Antibody Fv variants against a bacterial acyl-CoA thioester hydrolase

The target is a bacterial acyl-CoA thioester hydrolase: MEIWKHKIQYYETDKMGVTHHSNYIRWMEEARVDFMEKIGWSYTVLEENGIISPVTSIECKYVAGTTFAETISVETTIEELKNVKVRINYVMKNEEGKIVCKGASEHCFLDSNGTFISIAKKFPGFYEALSRSMEKED

The starting Fv, numbered sequentially along each chain, is: VH: QVQLQESGPGLVKPSETLSLTCTVSGFSVTSRYLHWVRQAPGKGLEWLGVIRRSGSTSYNTPFTSRLTISVDTSKNQFSLKLSSVTAADTAVYYCARESSLAFDHWGQGTLVTVSS VL: EIVLTQSPDFQSVTPKEKVTITCRASQSVSQLLHWYQQKPDQSPKLLIKHAKTLESGIPSRFSGSGSGTDFTLTINSLEAEDAATYYCQQSYSFPLTFGQGTKLEIK

Predicted complex (target, then binder):
């Protein structure tokens, strides 16, 4: 599990001062970028190795509102890892530790020709880094 | 509470097999990567190997022919066997849990002496 | 195999002073460099993970920095209980490796 923190900006809120729902999806991406850096396989490293990883689905469940100047923590974990795809979970908490949003994203892995690649076979170091990241909190 | 505890014989004769068990509590042996690390008296830490959640293993290069790490899910334990030991294998042996790519919990360590 | 070289091997330190320990990797380990404290007759204790993230329950006087090949552990105001041996460890690739250790003693 990796944690990414974000202080909510004024422009991320609507007229009522509540975080617009679209920003949680953006925060999932920022948390995922941070996660990939921390496991040693940043998106820059993926690109250098010819790995393309498009998002195939996004899920977002809004539990509580958030507002300007609050800090949220996004906990990123790997839920499921298969040869050609991965499912990633995000749990977003406020400063009190209360869950405000639960998210998930699914990704596949393609080469530069758009062909599915088995990362377990072609990039065993990347597969191992993802596999090691599949621990749940006790 | 997450806990790991090593157990096994403290004295092993040269050429025999060193056998240790790590009993874990507060988590399942199938939920984490689990490692063995040793430390010869007065020396630094040496990584021996890992058993993955799948049961597959990776060993440090000097130990690939002598080391076996296995898991017993019914007892919530994992084990180390090191064959053909010599005095150079005298060390404190630690089991450790991997979390967030680091060793967040360690057993207390058990000294194994290889002596005739 | 990635070799980690710590400096210094040994340091005698006065309480409340700043202490700096370095760890150099033979090739890049990105941010996958961790620091452990080991007191005599005790198991190692995780202090810092991913080069700079302080583990829960560790005093804020400990901090880490670096990325790639050069890493630093800092104790900003040494306490007597910080006398121990400190190890860096990389988790970038198997085999996992440790630095040779840095022993801190109190003057």
């Amino acid at each position: 599990m990796e944690i990414w923190k974000h202080k909510i900006q004024y422009y991320e809120t609507d007229k009522m001062g509540v975080t617009h729902h679209s920003n949680y999806i953006r925060w999932m991406e920022e948390a995922r970028v941070d996660f990939m850096e921390k496991i040693g396989w940043s998106y820059t490293v993926l690109e250098e190795n010819g790995i393309i990883s498009p998002v195939t689905s996004i899920e977002c469940k809004y539990v509580a509102g958030t507002t300007f100047a609050e800090t949220i923590s996004v906990e990123t974990t790997i839920e499921e890892l298969k040869n050609v795809k991965v499912r990633i979970n995000y749990v977003m908490k406020n400063e009190e530790g209360k869950i405000v949003c639960k998210g998930a994203s699914e990704h596949c892995f393609l080469d530069s020709n758009g062909t599915f690649i088995s990362i377990a076979k072609k990039f065993p170091g990347f597969y191992e880094a993802l596999s090691r990241s599949m621990e749940k909190e006790d | 509470q997450v806990q790991l505890q090593e157990s096994g014989p403290g004295l092993v004769k040269p050429s025999e097999t060193l056998s240790l068990t790590c009993t874990v509590s507060g988590f399942s042996v199938t939920s984490r990567y689990l490692h063995w690390v040793r430390q010869a008296p007065g020396k630094g830490l040496e990584w021996l190997g890992v058993i993955r959640r799948s049961g597959s293993t990776s060993y440090n290069t000097p130990f690939t022919s002598r080391l076996t790490i296995s898991v017993d899910t019914s007892k919530n334990q994992f084990s180390l066997k090191l064959s053909s030991v010599t005095a150079a294998d005298t060390a404190v042996y630690y089991c450790a849990r991997e979390s967030s790519l680091a060793f967040d919990h360690w057993g207390q360590g058990t000294l194994v002496t290889v002596s005739s | 195999e990635i070799v980690l070289t710590q400096s210094p091997d040994f340091q005698s330190v006065t309480p409340k002073e700043k202490v700096t320990i370095t760890c150099r990797a033979s090739q890049s380990v990105s941010q996958l460099l961790h620091w452990y404290q080991q007191k005599p007759d005790q198991s190692p204790k995780l202090l810092i993970k991913h080069a700079k993230t302080l583990e829960s329950g560790i005093p804020s006087r400990f901090s880490g920095s670096g990325s790639g090949t050069d890493f630093t552990l800092t104790i900003n105001s040494l306490e007597a209980e910080d006398a121990a041996t400190y190890y860096c460890q990389q988790s970038y690739s198997f085999p996992l490796t440790f630095g040779q250790g840095t022993k801190l003693e109190i003057k």

Every structure and effect described here is a computational prediction, not a measurement.

1. Relative to the starting sequence, light S91E is predicted to make the Fv a far poorer binder. In CDR-L3, light Ser91 hydrogen bonds through its backbone to target Arg132. A glutamate might seem a natural partner for arginine, but the mutant cannot be placed reliably on the target. The longer, charged side chain may not fit where the backbone approaches so closely. The starting design remains the parent sequence.

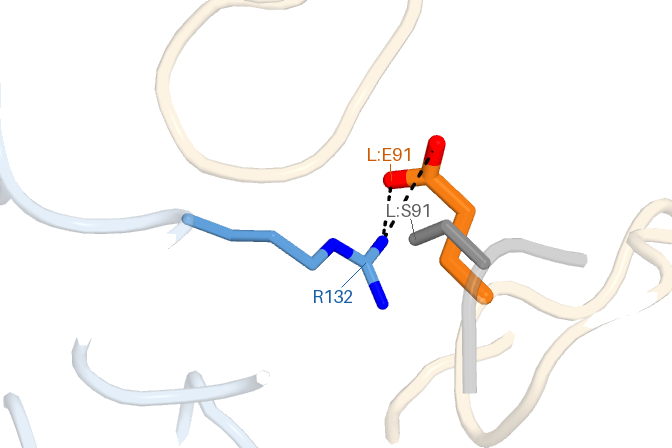
Light S91E is shown beside target Arg132, with the old side chain in gray, the new one in orange and the target in blue. The close-ups each come from a single predicted structure, whose polar contacts are dashed; the text goes by what most predictions agree on, which may be fewer bonds.

2. With heavy R53K, predicted affinity is greatly diminished versus the parent sequence. Heavy Arg53, in CDR-H2, hydrogen bonds to both the backbone and side chain of target Ser131 and rests against target Met134. The mutant has no well-defined binding mode. Lysine preserves the charge, so the position probably depends on arginine's reach and its branched array of hydrogen bond donors. Arginine stays.

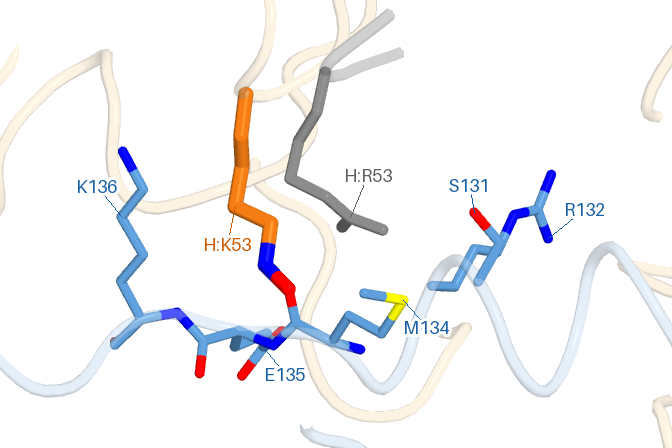
Heavy R53K is shown with target Ser131, Met134 and their neighbors.

3. The complex bearing heavy R32H is predicted to be much looser than that of the parent sequence. In CDR-H1, heavy Arg32 lies against target Glu135 and hydrogen bonds to the backbone of target Lys136. The shorter histidine may fail to span this loop, although the modelled complex is too uncertain to show its contacts. The mutation is set aside.

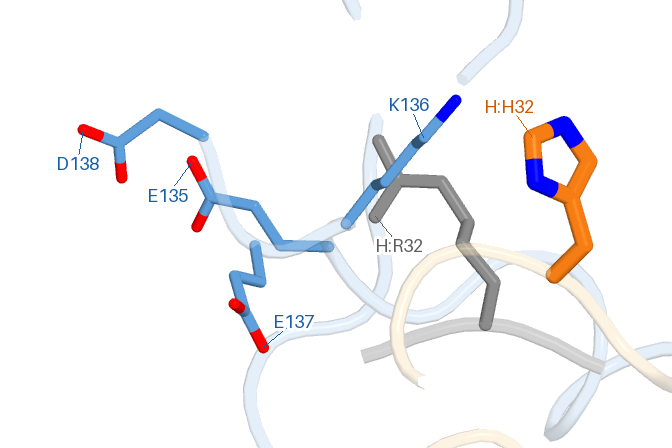
Heavy R32H is shown beside the target segment from Glu135 to Asp138.

4. For heavy L101F, the prediction is a large improvement in affinity over the parent sequence. Heavy Leu101, in CDR-H3, contacts target Ile39 and Arg132, both in helices. Phenylalanine keeps these partners and also reaches target Ala129, suggesting that its broad ring fills the nonpolar space between the helices more completely. Heavy Glu98 loses its packing against target Arg132, apparently a tolerable cost. This mutant becomes the parent sequence.

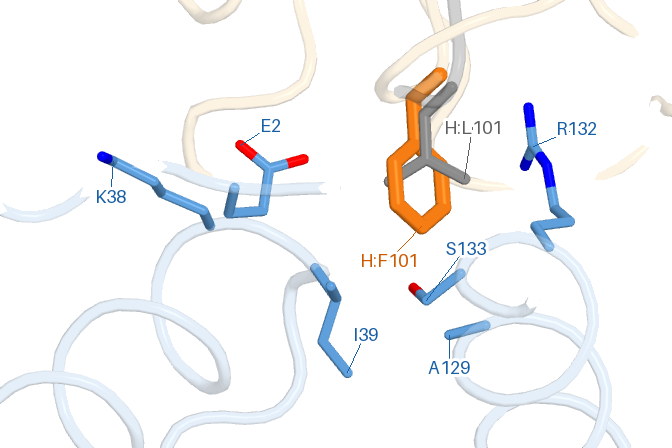
Heavy L101F is shown among target residues including Ile39, Ala129 and Arg132.

5. Compared with the new parent sequence, heavy R97S is expected to give a poorer binder. Heavy Arg97, in CDR-H3, forms a salt bridge with target Asp138, whereas the short, neutral serine makes no lasting contact. Heavy Arg32 and Ser99 also lose contacts with target Glu135, and light His50 loses its hydrogen bond to target Glu2. The arginine may therefore help position nearby loops as well as supply a charge, and it is retained.

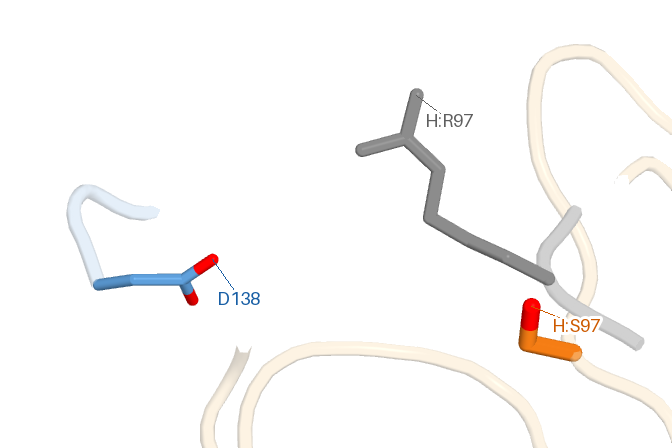
Heavy R97S is shown with target Asp138.

6. With heavy R32H, now on the heavy Phe101 background, predicted affinity stays about level with the parent sequence. Here heavy Arg32 touches target Glu135, hydrogen bonds to the backbone of target Lys136 and pairs with target Asp138. Histidine keeps only the first of these contacts. The contrast with mutant 3 suggests that better packing at heavy Phe101 leaves the interface less dependent on this arginine, so the cost of a mutation depends on its background. The parent sequence is unchanged.

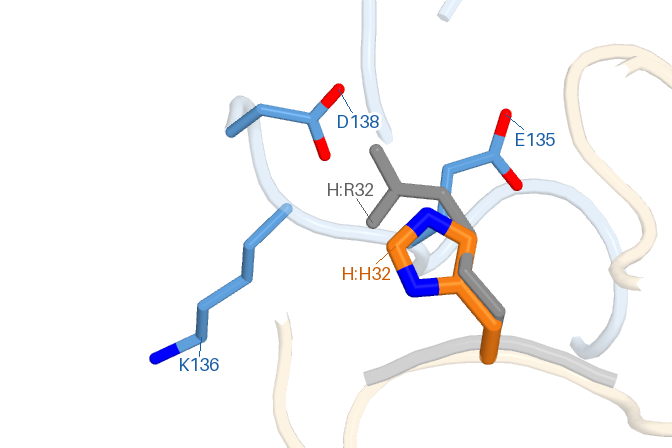
Heavy R32H is shown with target Glu135, Lys136 and Asp138.

7. The complex bearing light F94Y is computed to be looser than that of the parent sequence. Light Phe94, in CDR-L3, lies against target Glu128 and Arg132. Tyrosine still touches the glutamate and adds a hydrogen bond to it, but loses the arginine. Meanwhile, heavy Tyr33 gives up its own bond to target Glu128 and its packing against target Ser131. The added hydroxyl seems to compete for a partner that is already well served, and phenylalanine stays.

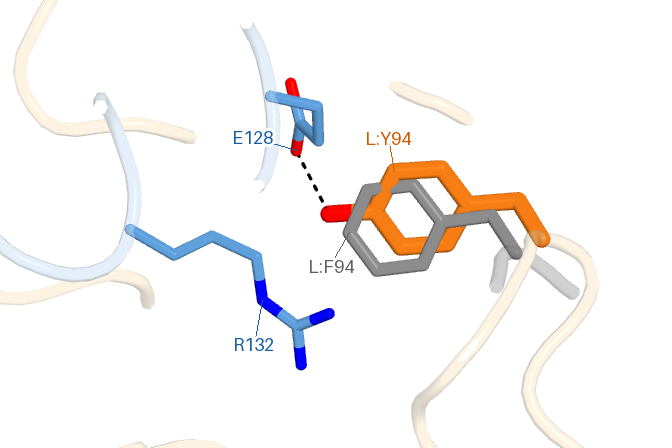
Light F94Y is shown with target Glu128 and Arg132.

8. For light S91E, repeated with heavy Phe101 present, the prediction is a steep decline in affinity from the parent sequence. Light Ser91 still makes its backbone hydrogen bond to target Arg132, and the glutamate mutant again finds no dependable orientation. The background that tolerates heavy R32H does not rescue this change, so serine is kept.

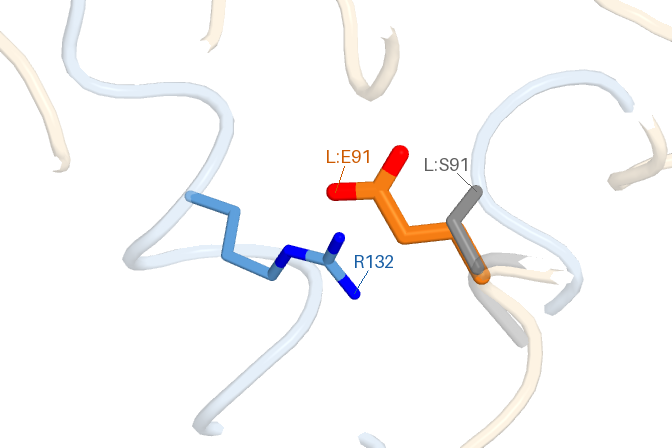
Light S91E is superimposed on the parent pose beside target Arg132.

9. Relative to the parent sequence, heavy S99F is predicted to make the Fv a better binder. This CDR-H3 position trades a hydrogen bond to target Glu135 for packing against target Met1, and heavy Arg52 gains packing against target Glu128. Hydrogen bonds from heavy Ser100 to the target Met1 backbone and from light His50 to target Glu2 disappear. Covering a methionine with an aromatic ring plausibly outweighs polar bonds that water can replace. The mutation joins heavy L101F in the parent sequence.

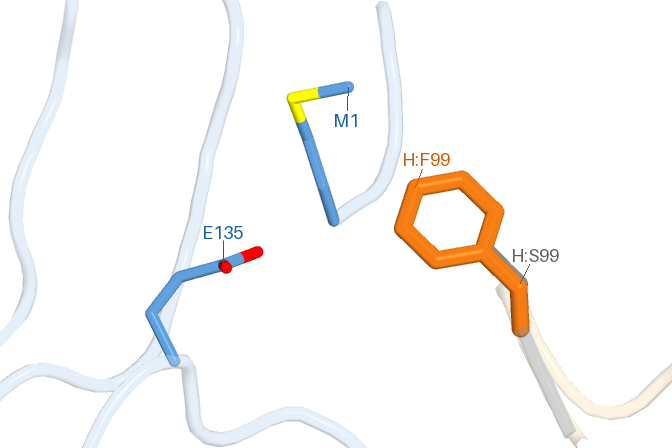
Heavy S99F is shown with target Met1 and Glu135.

10. With light F94Y on this updated parent sequence, predicted affinity is greatly diminished. Tyrosine again bonds to target Glu128 while losing contact with target Arg132. Heavy Tyr33 and Arg53 lose their packing against target Ser131 and Met134, respectively, and heavy Arg32 loses a salt bridge to target Glu135. On both backgrounds, one extra hydroxyl appears to disturb how the heavy chain sits. The mutation is not carried forward.

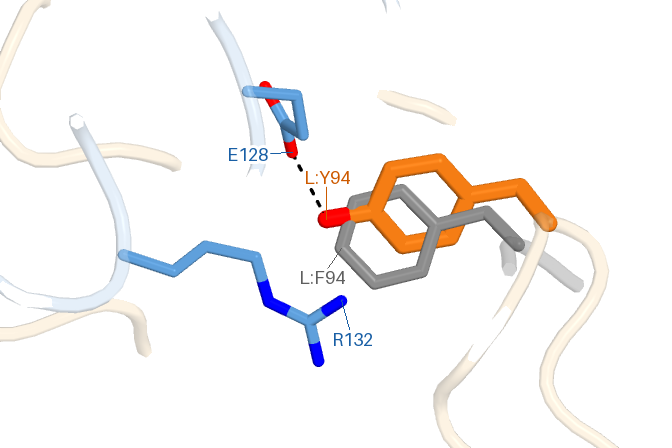
Light F94Y is shown next to target Glu128 and Arg132.

11. The complex bearing light F94Q is expected to be far looser than that of the parent sequence. Glutamine removes the ring that lies against target Glu128 and Arg132, and no trustworthy arrangement of the complex emerges. Together with the tyrosine mutants, this suggests a need for a plain nonpolar ring. Even charged residues offer hydrocarbon stems for such packing. Light Phe94 remains.

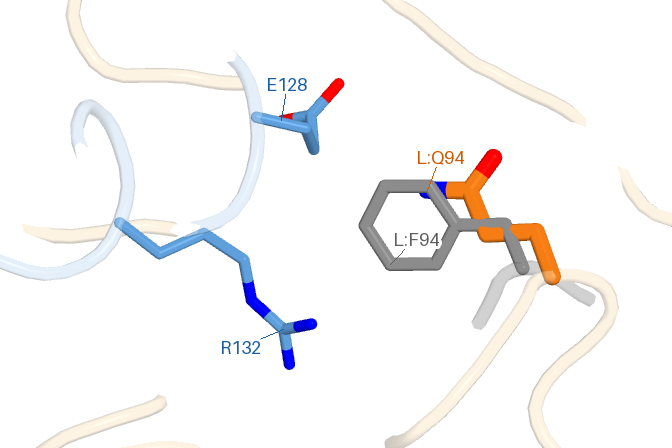
Light F94Q is overlaid on the parent pose with target Glu128 and Arg132.

12. For heavy E98W, the computed affinity falls far below that of the parent sequence. Heavy Glu98, in CDR-H3, forms a salt bridge with target Arg132, while the mutant's contacts cannot be assigned with confidence. Tryptophan both removes the complementary charge and adds considerable bulk, and either could be responsible. Glutamate is retained.

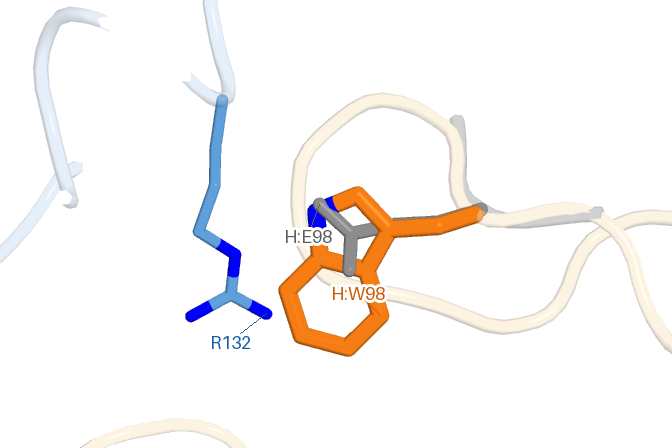
Heavy E98W is overlaid on the parent pose near target Arg132.

13. Compared with the parent sequence, heavy S31G is predicted to give a roughly equivalent binder. Heavy Ser31, in CDR-H1, has no consistent contact with the target, and glycine only grazes target Lys136. Light His50 regains its hydrogen bond to target Glu2 without evident benefit. The serine side chain probably contributes little, and the parent sequence stays as it is.

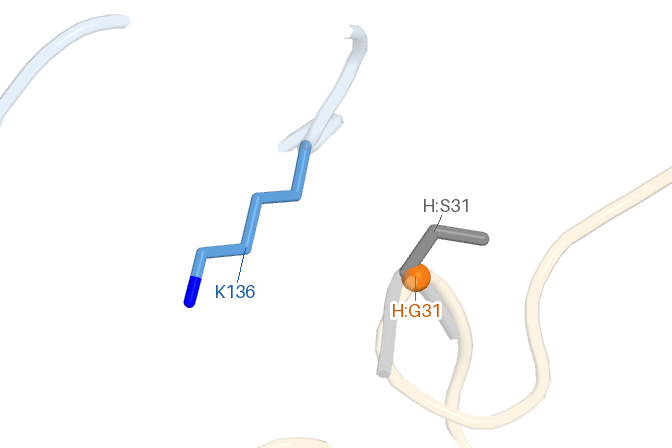
Heavy S31G is shown with target Lys136.

14. With light Y92R, predicted affinity is greatly improved over the parent sequence. Light Tyr92, in CDR-L3, simply rests against target Gly40. Arginine keeps that contact, hydrogen bonds to the glycine backbone and extends to target Trp41. Its flexible stem and flat guanidinium group seem well suited to a loop offering an accessible backbone beside an aromatic ring. Elsewhere, heavy Arg32 and Arg97 regain salt bridges to target Asp138, and heavy Arg32 recovers its bond to the target Lys136 backbone while losing its salt bridge to target Glu135. These shifts may contribute too. The mutant becomes the parent sequence.

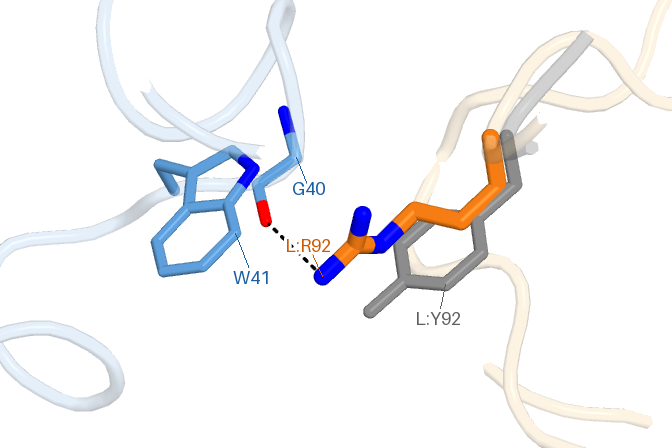
Light Y92R is shown with target Gly40 and Trp41.

15. The complex bearing heavy Y33Q is modelled as much looser than that of the parent sequence. Heavy Tyr33, in CDR-H1, hydrogen bonds to target Glu128 and Ser131 and packs against target Ser131 and Arg132. Glutamine retains only the arginine contact, and new packing between heavy Arg32 and target Glu135 does not compensate. Although glutamine can form hydrogen bonds, it presumably cannot replace a rigid ring that both covers the helix and positions a hydroxyl. Tyrosine is kept.

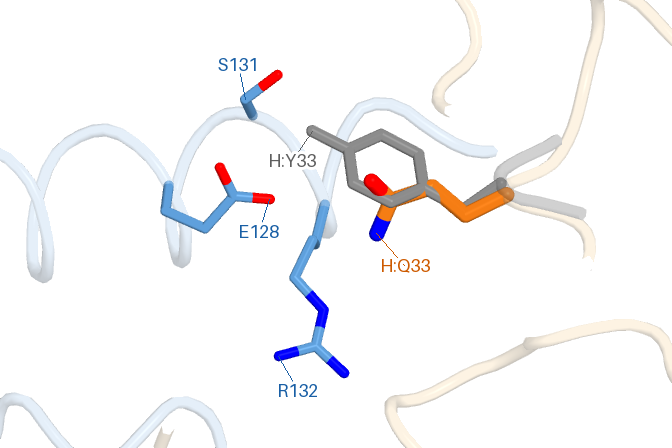
Heavy Y33Q is shown with target Glu128, Ser131 and Arg132.

The best design is mutant 14, which combines heavy L101F, heavy S99F and light Y92R and is predicted to bind far better than the starting Fv: VH: QVQLQESGPGLVKPSETLSLTCTVSGFSVTSRYLHWVRQAPGKGLEWLGVIRRSGSTSYNTPFTSRLTISVDTSKNQFSLKLSSVTAADTAVYYCAREFSFAFDHWGQGTLVTVSS VL: EIVLTQSPDFQSVTPKEKVTITCRASQSVSQLLHWYQQKPDQSPKLLIKHAKTLESGIPSRFSGSGSGTDFTLTINSLEAEDAATYYCQQSRSFPLTFGQGTKLEIK

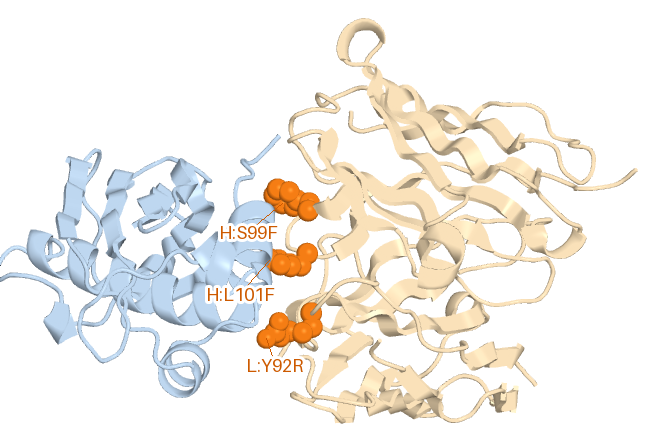
The final complex is shown with the target in pale blue, the Fv in pale orange and the side chains changed from the start as orange spheres.

The predictions favor a binder that surrounds the target helix from Glu128 to Arg132. Target Arg132 is met by an acidic side chain at heavy 98, phenylalanines at heavy 101 and light 94, and the backbone of a small residue, serine, at light 91. Tyrosine at heavy 33 and arginine at heavy 53 supply hydrogen bonds along the same helix. Heavy Arg52 pairs with target Glu128, although no mutant tests its importance. Around this core, the models prefer an aromatic ring at heavy 99 against target Met1, arginine at light 92 against target Gly40 and Trp41, and arginine at heavy 97 opposite target Asp138.

Heavy 31 tolerates glycine, and heavy 32 tolerates histidine once heavy Phe101 is present. The predictions disfavor glutamate at light 91, polar groups at light 94, tryptophan at heavy 98 and serine at heavy 97. They also disfavor lysine at heavy 53 and glutamine at heavy 33, where keeping charge or polarity without the original shape appears insufficient.